# Fitting a minibinder to the mixed polar and hydrophobic face of an MpsC domain

The site on this target, a Na+-translocating membrane potential-generating system MpsC domain-containing protein from Pseudobacteroides, posed a problem of mixed chemistry. Aliphatic and aromatic side chains lay among glutamines, acids and lysines, so a binder had to cover oily surface without stranding the polar groups beside it. All structures and effects on binding described here came from prediction and were never measured.

Target sequence: MIKRQIEAKISDAVSKFETEVYGKGPKSIRTIISQDLIIIRTGNIISLAQRKIAENIEGIKQIKEFKVTQFEATKDYLKDLVIKIVNCDVISSHYETSTKTGENLIILAMRENIEEKFIVR

Starting binder: SRLRRLRLIALANLAVELAQDAFVANGNGVDLDNPDVLFEQVMAASDPETVRAVERAIGDLAGDDPEERRAARRHFAASAREQIRELLRRLS

Here is the predicted structure of the unmutated complex.
């Protein structure tokens, strides 16, 4: 199974997961496997309300804290989905959201080099 | 069950997002003391697609059981109230 097929499988699983957890799926998703990192970028349109709230630093903090809380409440389920696809444990997870673009960035640091595991010609 | 826990999280997440819409539209004009009124105010401030997502989430959680549907709406309202209180505290 080639790397692009595994990346697509992860994207599909994450998209389904976000629909189940957040009530709606991402507008866009891209997964990249690089060495021992799995990088998942999801995009949504930032709502008009979120843009208005994020017009100052306290509002930006509120929106970022909301996004982090969502991720922390559900991250173990996300890790389990990825572990089942790549058959490798997650050592650490990292999450960041941009209130400017609405992009969410998830980085999973894996126990081994996943890229080498699935590179077949 | 794990699925029910995820569905409760999903409903709460939608409630927070719709509360943001209501806060921007109404400020402190929402009824934080009456969960049924708060639910209606928050739903009215949101677009139809988002309203449908909430109704799907309630249906996924509660099916056709009237008591479970009321409980889901109260869970939604509690989450929305908490978000509006936090926004008022932080941005007022």
């Amino acid at each position: 199974m080639i790397k692009r097929q595994i990346e697509a499988k992860i994207s599909d699983a994450v998209s389904k997961f976000e629909t189940e957890v957040y009530g709606k799926g991402p507008k866009s998703i891209r997964t990249i496997i690089s060495q021992d990192l799995i990088i998942i970028r999801t995009g949504n349109i930032i709502s008009l309300a979120q843009r208005k709230i994020a017009e100052n630093i306290e509002g930006i903090k509120q929106i970022k804290e909301f996004k982090v809380t969502q991720f922390e409440a559900t991250k173990d389920y996300l890790k389990d989905l990825v572990i089942k696809i790549v058959n490798c444990d997650v050592i650490s997870s990292h999450y960041e959201t941009s209130t400017k673009t609405g992009e969410n960035l998830i980085i999973l640091a894996m126990r081994e080099n996943i890229e080498e595991k699935f590179i077949v010609r | 069950s794990r699925l029910r826990r995820l569905r409760l999280i999903a409903l709460a997440n939608l409630a927070v997002e719709l509360a943001q819409d209501a806060f921007v539209a109404n400020g402190n004009g929402v009824d934080l003391d009456n969960p049924d009124v708060l639910f209606e105010q928050v739903m009215a401030a949101s677009d139809p697609e988002t309203v449908r997502a909430v109704e799907r989430a309630i249906g996924d959680l509660a099916g056709d059981d009237p008591e479970e549907r009321r409980a889901a709406r109260r869970h939604f309202a509690a989450s929305a109230r908490e978000q509006i209180r936090e926004l008022l505290r932080r941005l007022s």

The 92-residue binder met the target mainly through helix 1, which ran from the target's Y77 past V21 and F66 to I53. Binder helix 4 lay beside the target's Q62. Each trial made substitutions in the best binder so far, called the parent sequence, and was compared with it.

## The charged contacts and the far end of helix 1

In trial 1, L6M/E17F/E86M/R90N seemed to hurt predicted binding badly. In the parent, L6 had rested on the target's Y77, E17 had paired with target K24 and touched F66, and E86 had grazed target Q62. Binder R90 had formed salt bridges to the target's E58 and E65 and a hydrogen bond to Q62. The variant had no reliable pose. Removing charge pairs on both helices was a plausible cause, but no single substitution could be blamed.

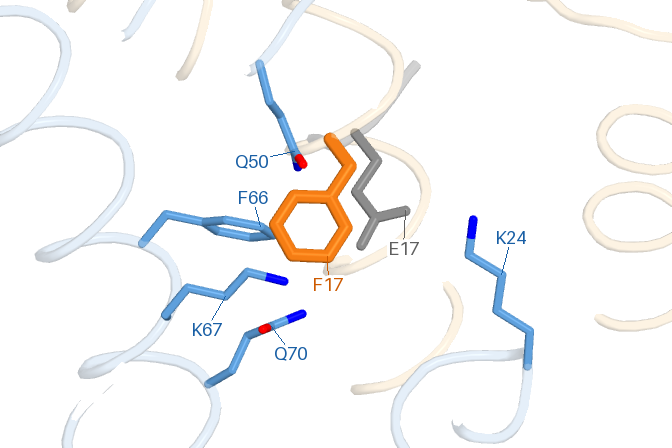
E17F, laid onto the parent's pose near target K24 and F66, with the old side chain in gray, the new one in orange and target residues in blue. Only one of the repeated predictions is pictured each time, with dashes for its possible hydrogen bonds; a bond that most other predictions lack is treated as absent in the text.

For R2Y, in trial 2, predicted affinity stayed level. The arginine had leaned on the target's Y77 and formed a salt bridge with D80, whereas tyrosine kept only the Y77 contact. A charge pair at the tip of a helix is often well hydrated, which may explain why this one was dispensable.

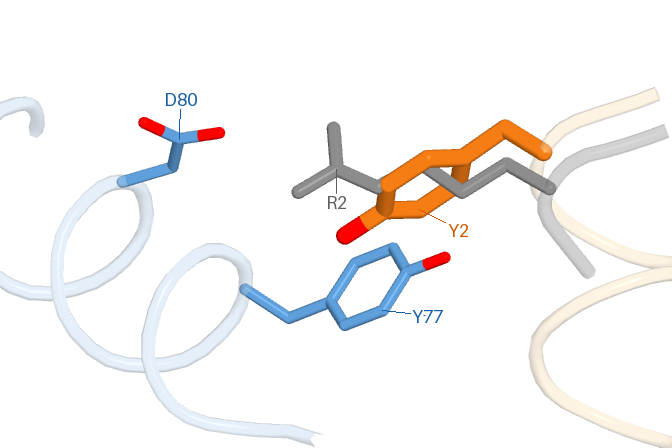
R2Y beside target Y77 and D80.

With F23L, in trial 3, modelled binding deteriorated. Binder F23 had only brushed the target's I53, and the shorter leucine made no lasting contact. Elsewhere, binder Q83 and R90 lost their hydrogen bonds to target Q62, although R90 now lay against it and binder A53 met target G23. The ring may have supported the surrounding packing more than its faint contact suggested.

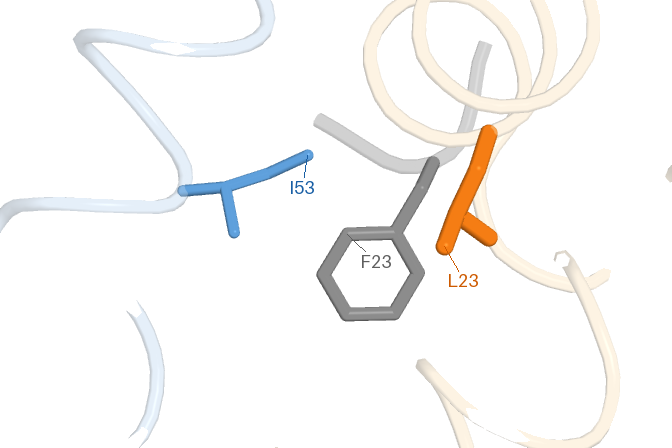
F23L beside target I53.

Introducing R90S in trial 4 left computed affinity about the same. Serine gave up the salt bridges to target E58 and E65 but still touched and hydrogen-bonded to Q62. Binder E86 also engaged that glutamine, while Q83 and L87 let go of it. Helix 4 apparently had interchangeable ways of satisfying this polar patch.

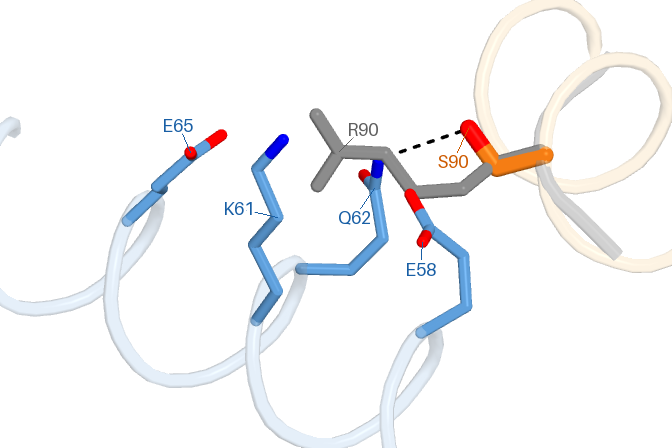
R90S among target E58, K61, Q62 and E65.

## The central stretch of helix 1

Trial 5, N13L/L14F/V16H/R90Y, appeared to do severe harm to predicted binding. Binder N13, L14 and V16 had sat against the target's Q70, G23 and F66 respectively, and R90 had served the polar patch around Q62. No trustworthy pose remained. Larger side chains may have crowded the middle of helix 1, though the combination prevented a firm explanation.

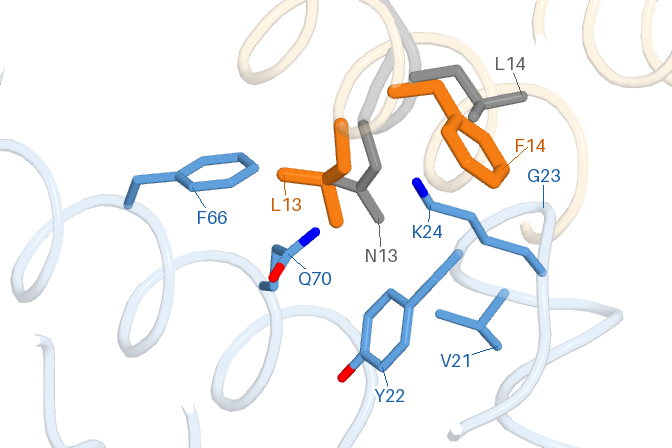
N13L and L14F, laid onto the parent's pose near target Y22, G23, F66 and Q70.

For I9A/N13L/L14A/R90K, in trial 6, predicted affinity fell steeply. The variant could not be placed with confidence. Binder I9 had lightly touched target V21, A73 and T74, and alanine at positions 9 and 14 removed hydrophobic bulk, while lysine kept the charge at 90. As in trial 5, N13L put a hydrocarbon where an amide had faced target Q70, making it a suspect without isolating it.

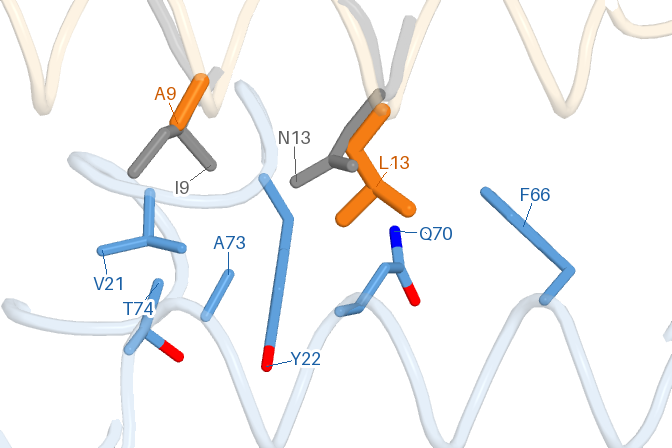
N13L and I9A, laid onto the parent's pose near target V21, Q70, A73 and T74.

With E17M alone, in trial 7, modelled binding deteriorated sharply. The glutamate had formed a salt bridge with the target's K24 and lain against F66, and without it no convincing pose emerged. Methionine could in principle cover an aromatic ring but could not balance a lysine's charge, so the carboxylate was probably what mattered. This substitution also offered a possible explanation for trial 1.

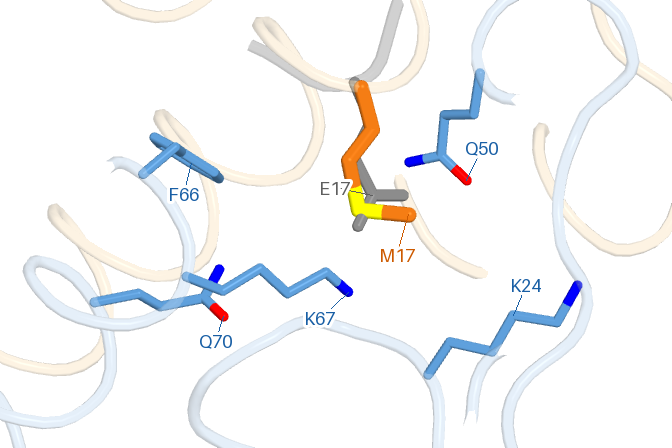
E17M among target K24, Q50, F66, K67 and Q70.

Introducing I9V in trial 8 kept predicted affinity where it was. Isoleucine had skimmed target V21, A73 and T74, while valine settled against A73, and binder R90 added contact with target Q62. This shallow spot seemed to accept either branched hydrophobic residue. The starting binder remained the parent.

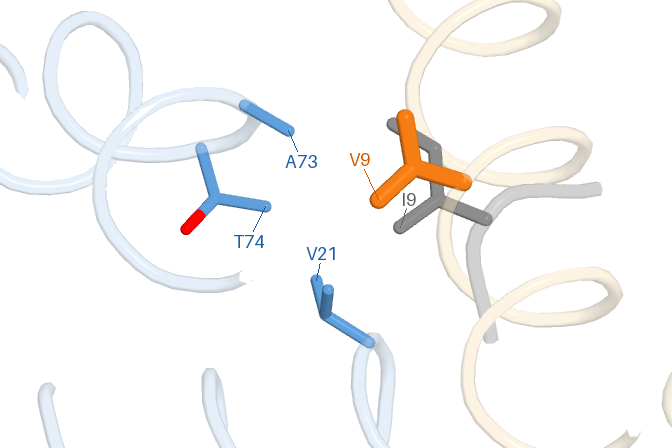
I9V near target V21, A73 and T74.

Trial 9, L14F/E17D/Q20F/V24Y, looked very damaging to predicted binding. Binder Q20 had hydrogen-bonded to target Q50 and touched I53, and V24 had nestled against target A49, K52 and I53. The variant, which had no dependable pose, put rings at both positions and at 14, opposite target G23. It also shortened the acid that reached target K24. Crowding, lost reach or both could have been responsible.

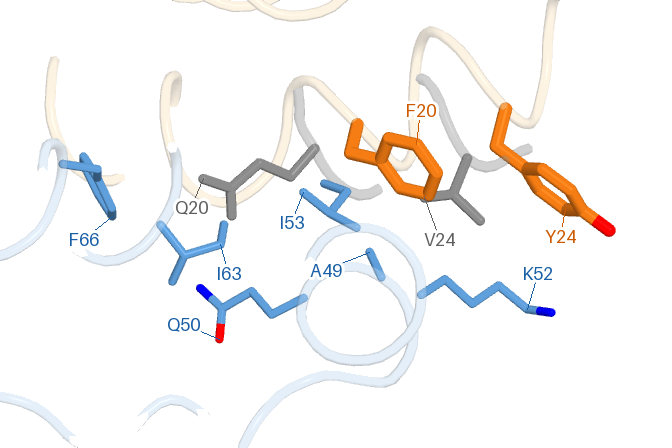
V24Y and Q20F, laid onto the parent's pose near target A49, Q50, K52 and I53.

## Along the target's G23 loop and I53 patch

For A10R, in trial 10, predicted affinity rose. Alanine had touched the target's V21 and shared a backbone hydrogen bond with it. Arginine lost that bond but stretched across target E20, V21 and G23. No salt bridge appeared, so the benefit probably came from the long side chain covering more surface.

Binder F23 also settled onto target I53, while Q83 and R90 lost their hydrogen bonds to target Q62 and R90 rested against it instead. The same bonds had vanished in trial 3 with the opposite outcome, so they were a poor guide to the result. A10R was carried forward into the parent sequence.

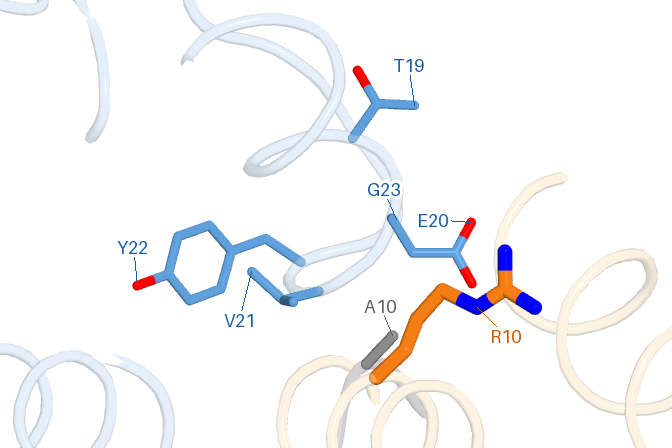
A10R beside target T19, E20, V21, Y22 and G23.

With Q20M, in trial 11, modelled binding held steady. Glutamine had hydrogen-bonded to target Q50 and contacted I53 and F66. Methionine lost the bond but lay against those same residues and reached target I63. The extra hydrophobic contact seemed to repay the lost polar one and no more, and the substitution was not kept.

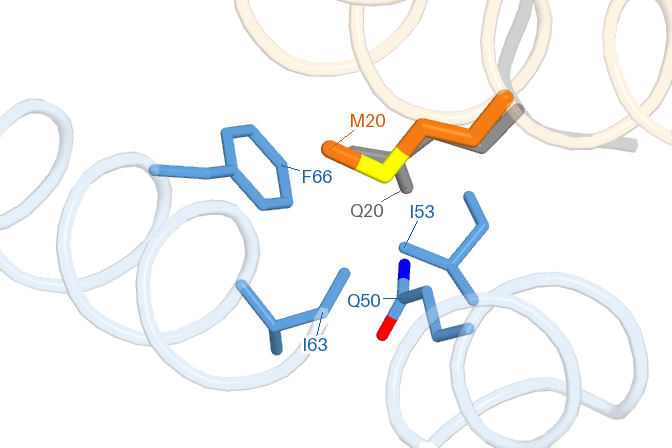
Q20M among target Q50, I53, I63 and F66.

Introducing E17G in trial 12 lowered computed affinity. The salt bridge to target K24 disappeared and glycine made no stable contact, although binder N13 gained a hydrogen bond to target Q70. This again pointed to the carboxylate, with glycine's poor helix propensity a possible added cost. The drop was milder than for E17M, but the parents differed, so the two were not directly comparable.

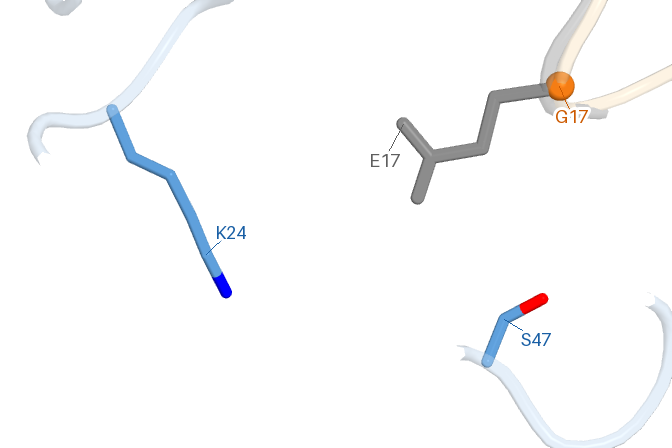
E17G near target K24 and S47.

Trial 13, R5M/R7K/E17K/E86Y, seemed to weaken predicted binding drastically. Binder R5 had hydrogen-bonded to target Y77, while R7 and E86 had barely reached target E20 and Q62 respectively. The variant found no credible pose. E17K set a positive charge opposite the target's K24, the likeliest culprit given the earlier results at 17, though the other substitutions could have contributed.

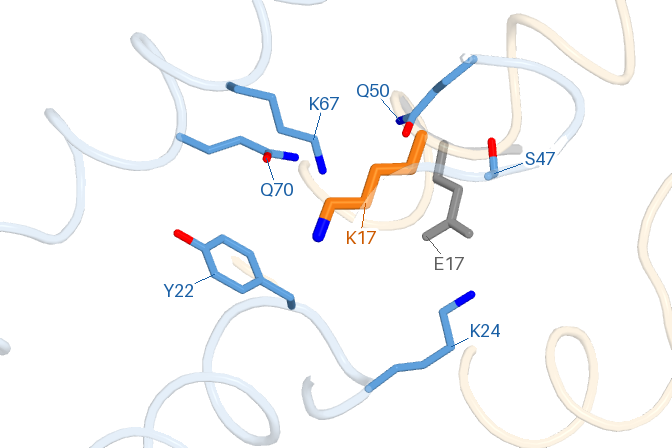
E17K, laid onto the parent's pose near target K24, S47, Q50 and K67.

For R7Y/F23E/A53G/L91Y, in trial 14, predicted affinity fell a long way. Binder F23 had covered target I53, and L91 had rested on target E58 and G59. Binder R7 had grazed target E20, as binder A53 had target G23 and K24. With no reliable pose, the cause stayed uncertain, but a carboxylate facing isoleucine and a glycine within helix 3 were both chemically unfavorable.

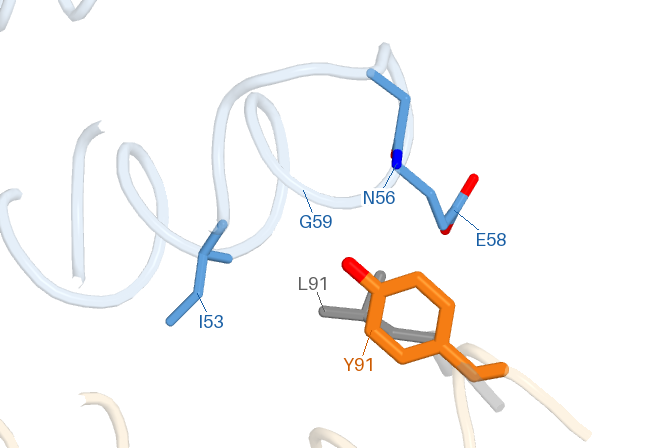
L91Y, laid onto the parent's pose near target I53, N56, E58 and G59.

With L14G, in trial 15, modelled binding deteriorated markedly. Leucine had only skimmed target Y22 and G23, yet with glycine, which made no steady contact, the whole pose shifted. Binder R10 left target G23, F23 left target I53, and R90 lost its salt bridge to target E58. Such distant losses suggested that L14 helped brace helix 1, a role that glycine's flexibility and missing side chain would undermine.

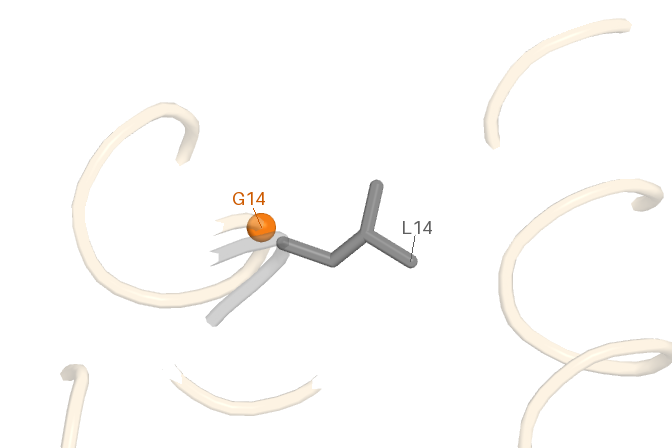
L14G, with the parent binder laid onto the new pose and no target residue close enough to be drawn.

## The target's Q62 patch and the binder's periphery

Introducing L3H/Q20M/Q83F/S92N in trial 16 raised predicted affinity. Binder F83 lay against target Q62 and made a backbone hydrogen bond to it, where Q83 had held no steady contact in this parent. M20 traded the hydrogen bond to target Q50 and contact with F66 for packing on Q50, I53 and I63. H3 lost leucine's faint touch on target E20, and position 92 stayed off the target.

Elsewhere, binder R5 hydrogen-bonded to the backbone of target A73, L6 reached target T74 and N13 reached target F66, while L91 left target E58. Q20M alone had been neutral, so the gain apparently required something else in the set. Q83F was a reasonable candidate, since a ring can lie flat against a glutamine, but it was never isolated. All four substitutions were carried forward.

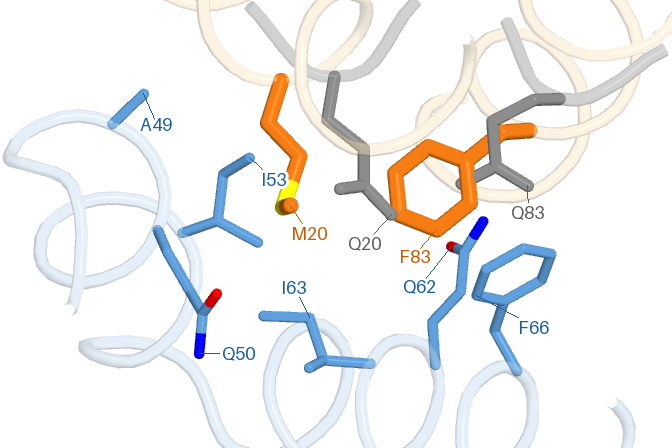
Q20M and Q83F near target Q50, I53, Q62, I63 and F66.

In trial 17, A44S seemed not to matter for predicted binding. Neither alanine nor serine at this helix 2 position made lasting contact with the target, so the added hydroxyl had no partner there. The parent sequence was retained.

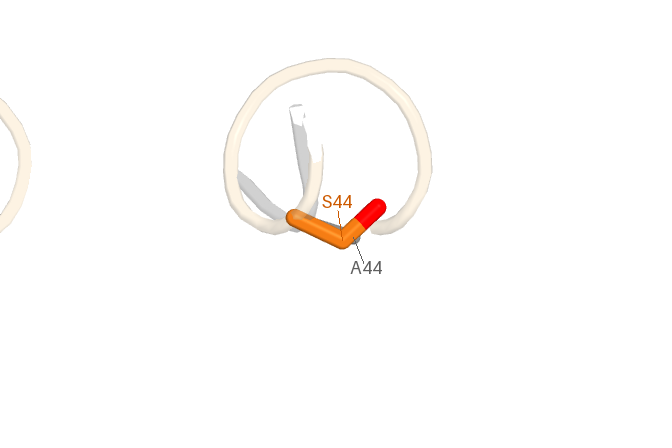
A44S, with no target residue close enough to be drawn.

## The interface as a whole

The best design was the trial 16 variant, carrying L3H/A10R/Q20M/Q83F/S92N. It was predicted to bind far better than the starting binder, with a confidently modelled interface.

Final binder: SRHRRLRLIRLANLAVELAMDAFVANGNGVDLDNPDVLFEQVMAASDPETVRAVERAIGDLAGDDPEERRAARRHFAASAREFIRELLRRLN

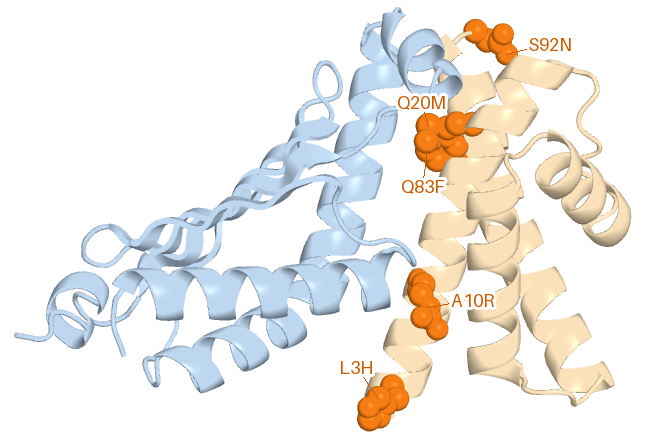
The final complex, with the target in pale blue, the binder in pale orange and side chains that differ from the start as orange spheres.

The predictions favored an intact helix 1, with glutamate at 17 facing the target's K24, arginine at 10 lying along target E20 to G23, and leucine at 14, probably as a brace. Binder N13, bonded to target Q70 and the V21 backbone in the final model, looked worth keeping, although it was never changed alone. Around the target's I53, the preferred arrangement had phenylalanine at 23, glutamine or methionine at 20, and the original V24. On helix 4, F83, E86, L87 and R90 surrounded target Q62.

Binder positions 2, 9, 44 and 90 tolerated the single substitutions tried, even where salt bridges were lost. The predictions argued against removing the acid at 17, putting glycine at 14 or shrinking F23. Adding several bulky residues along the middle of helix 1 at once was also disfavored, though those variants could not show which position objected.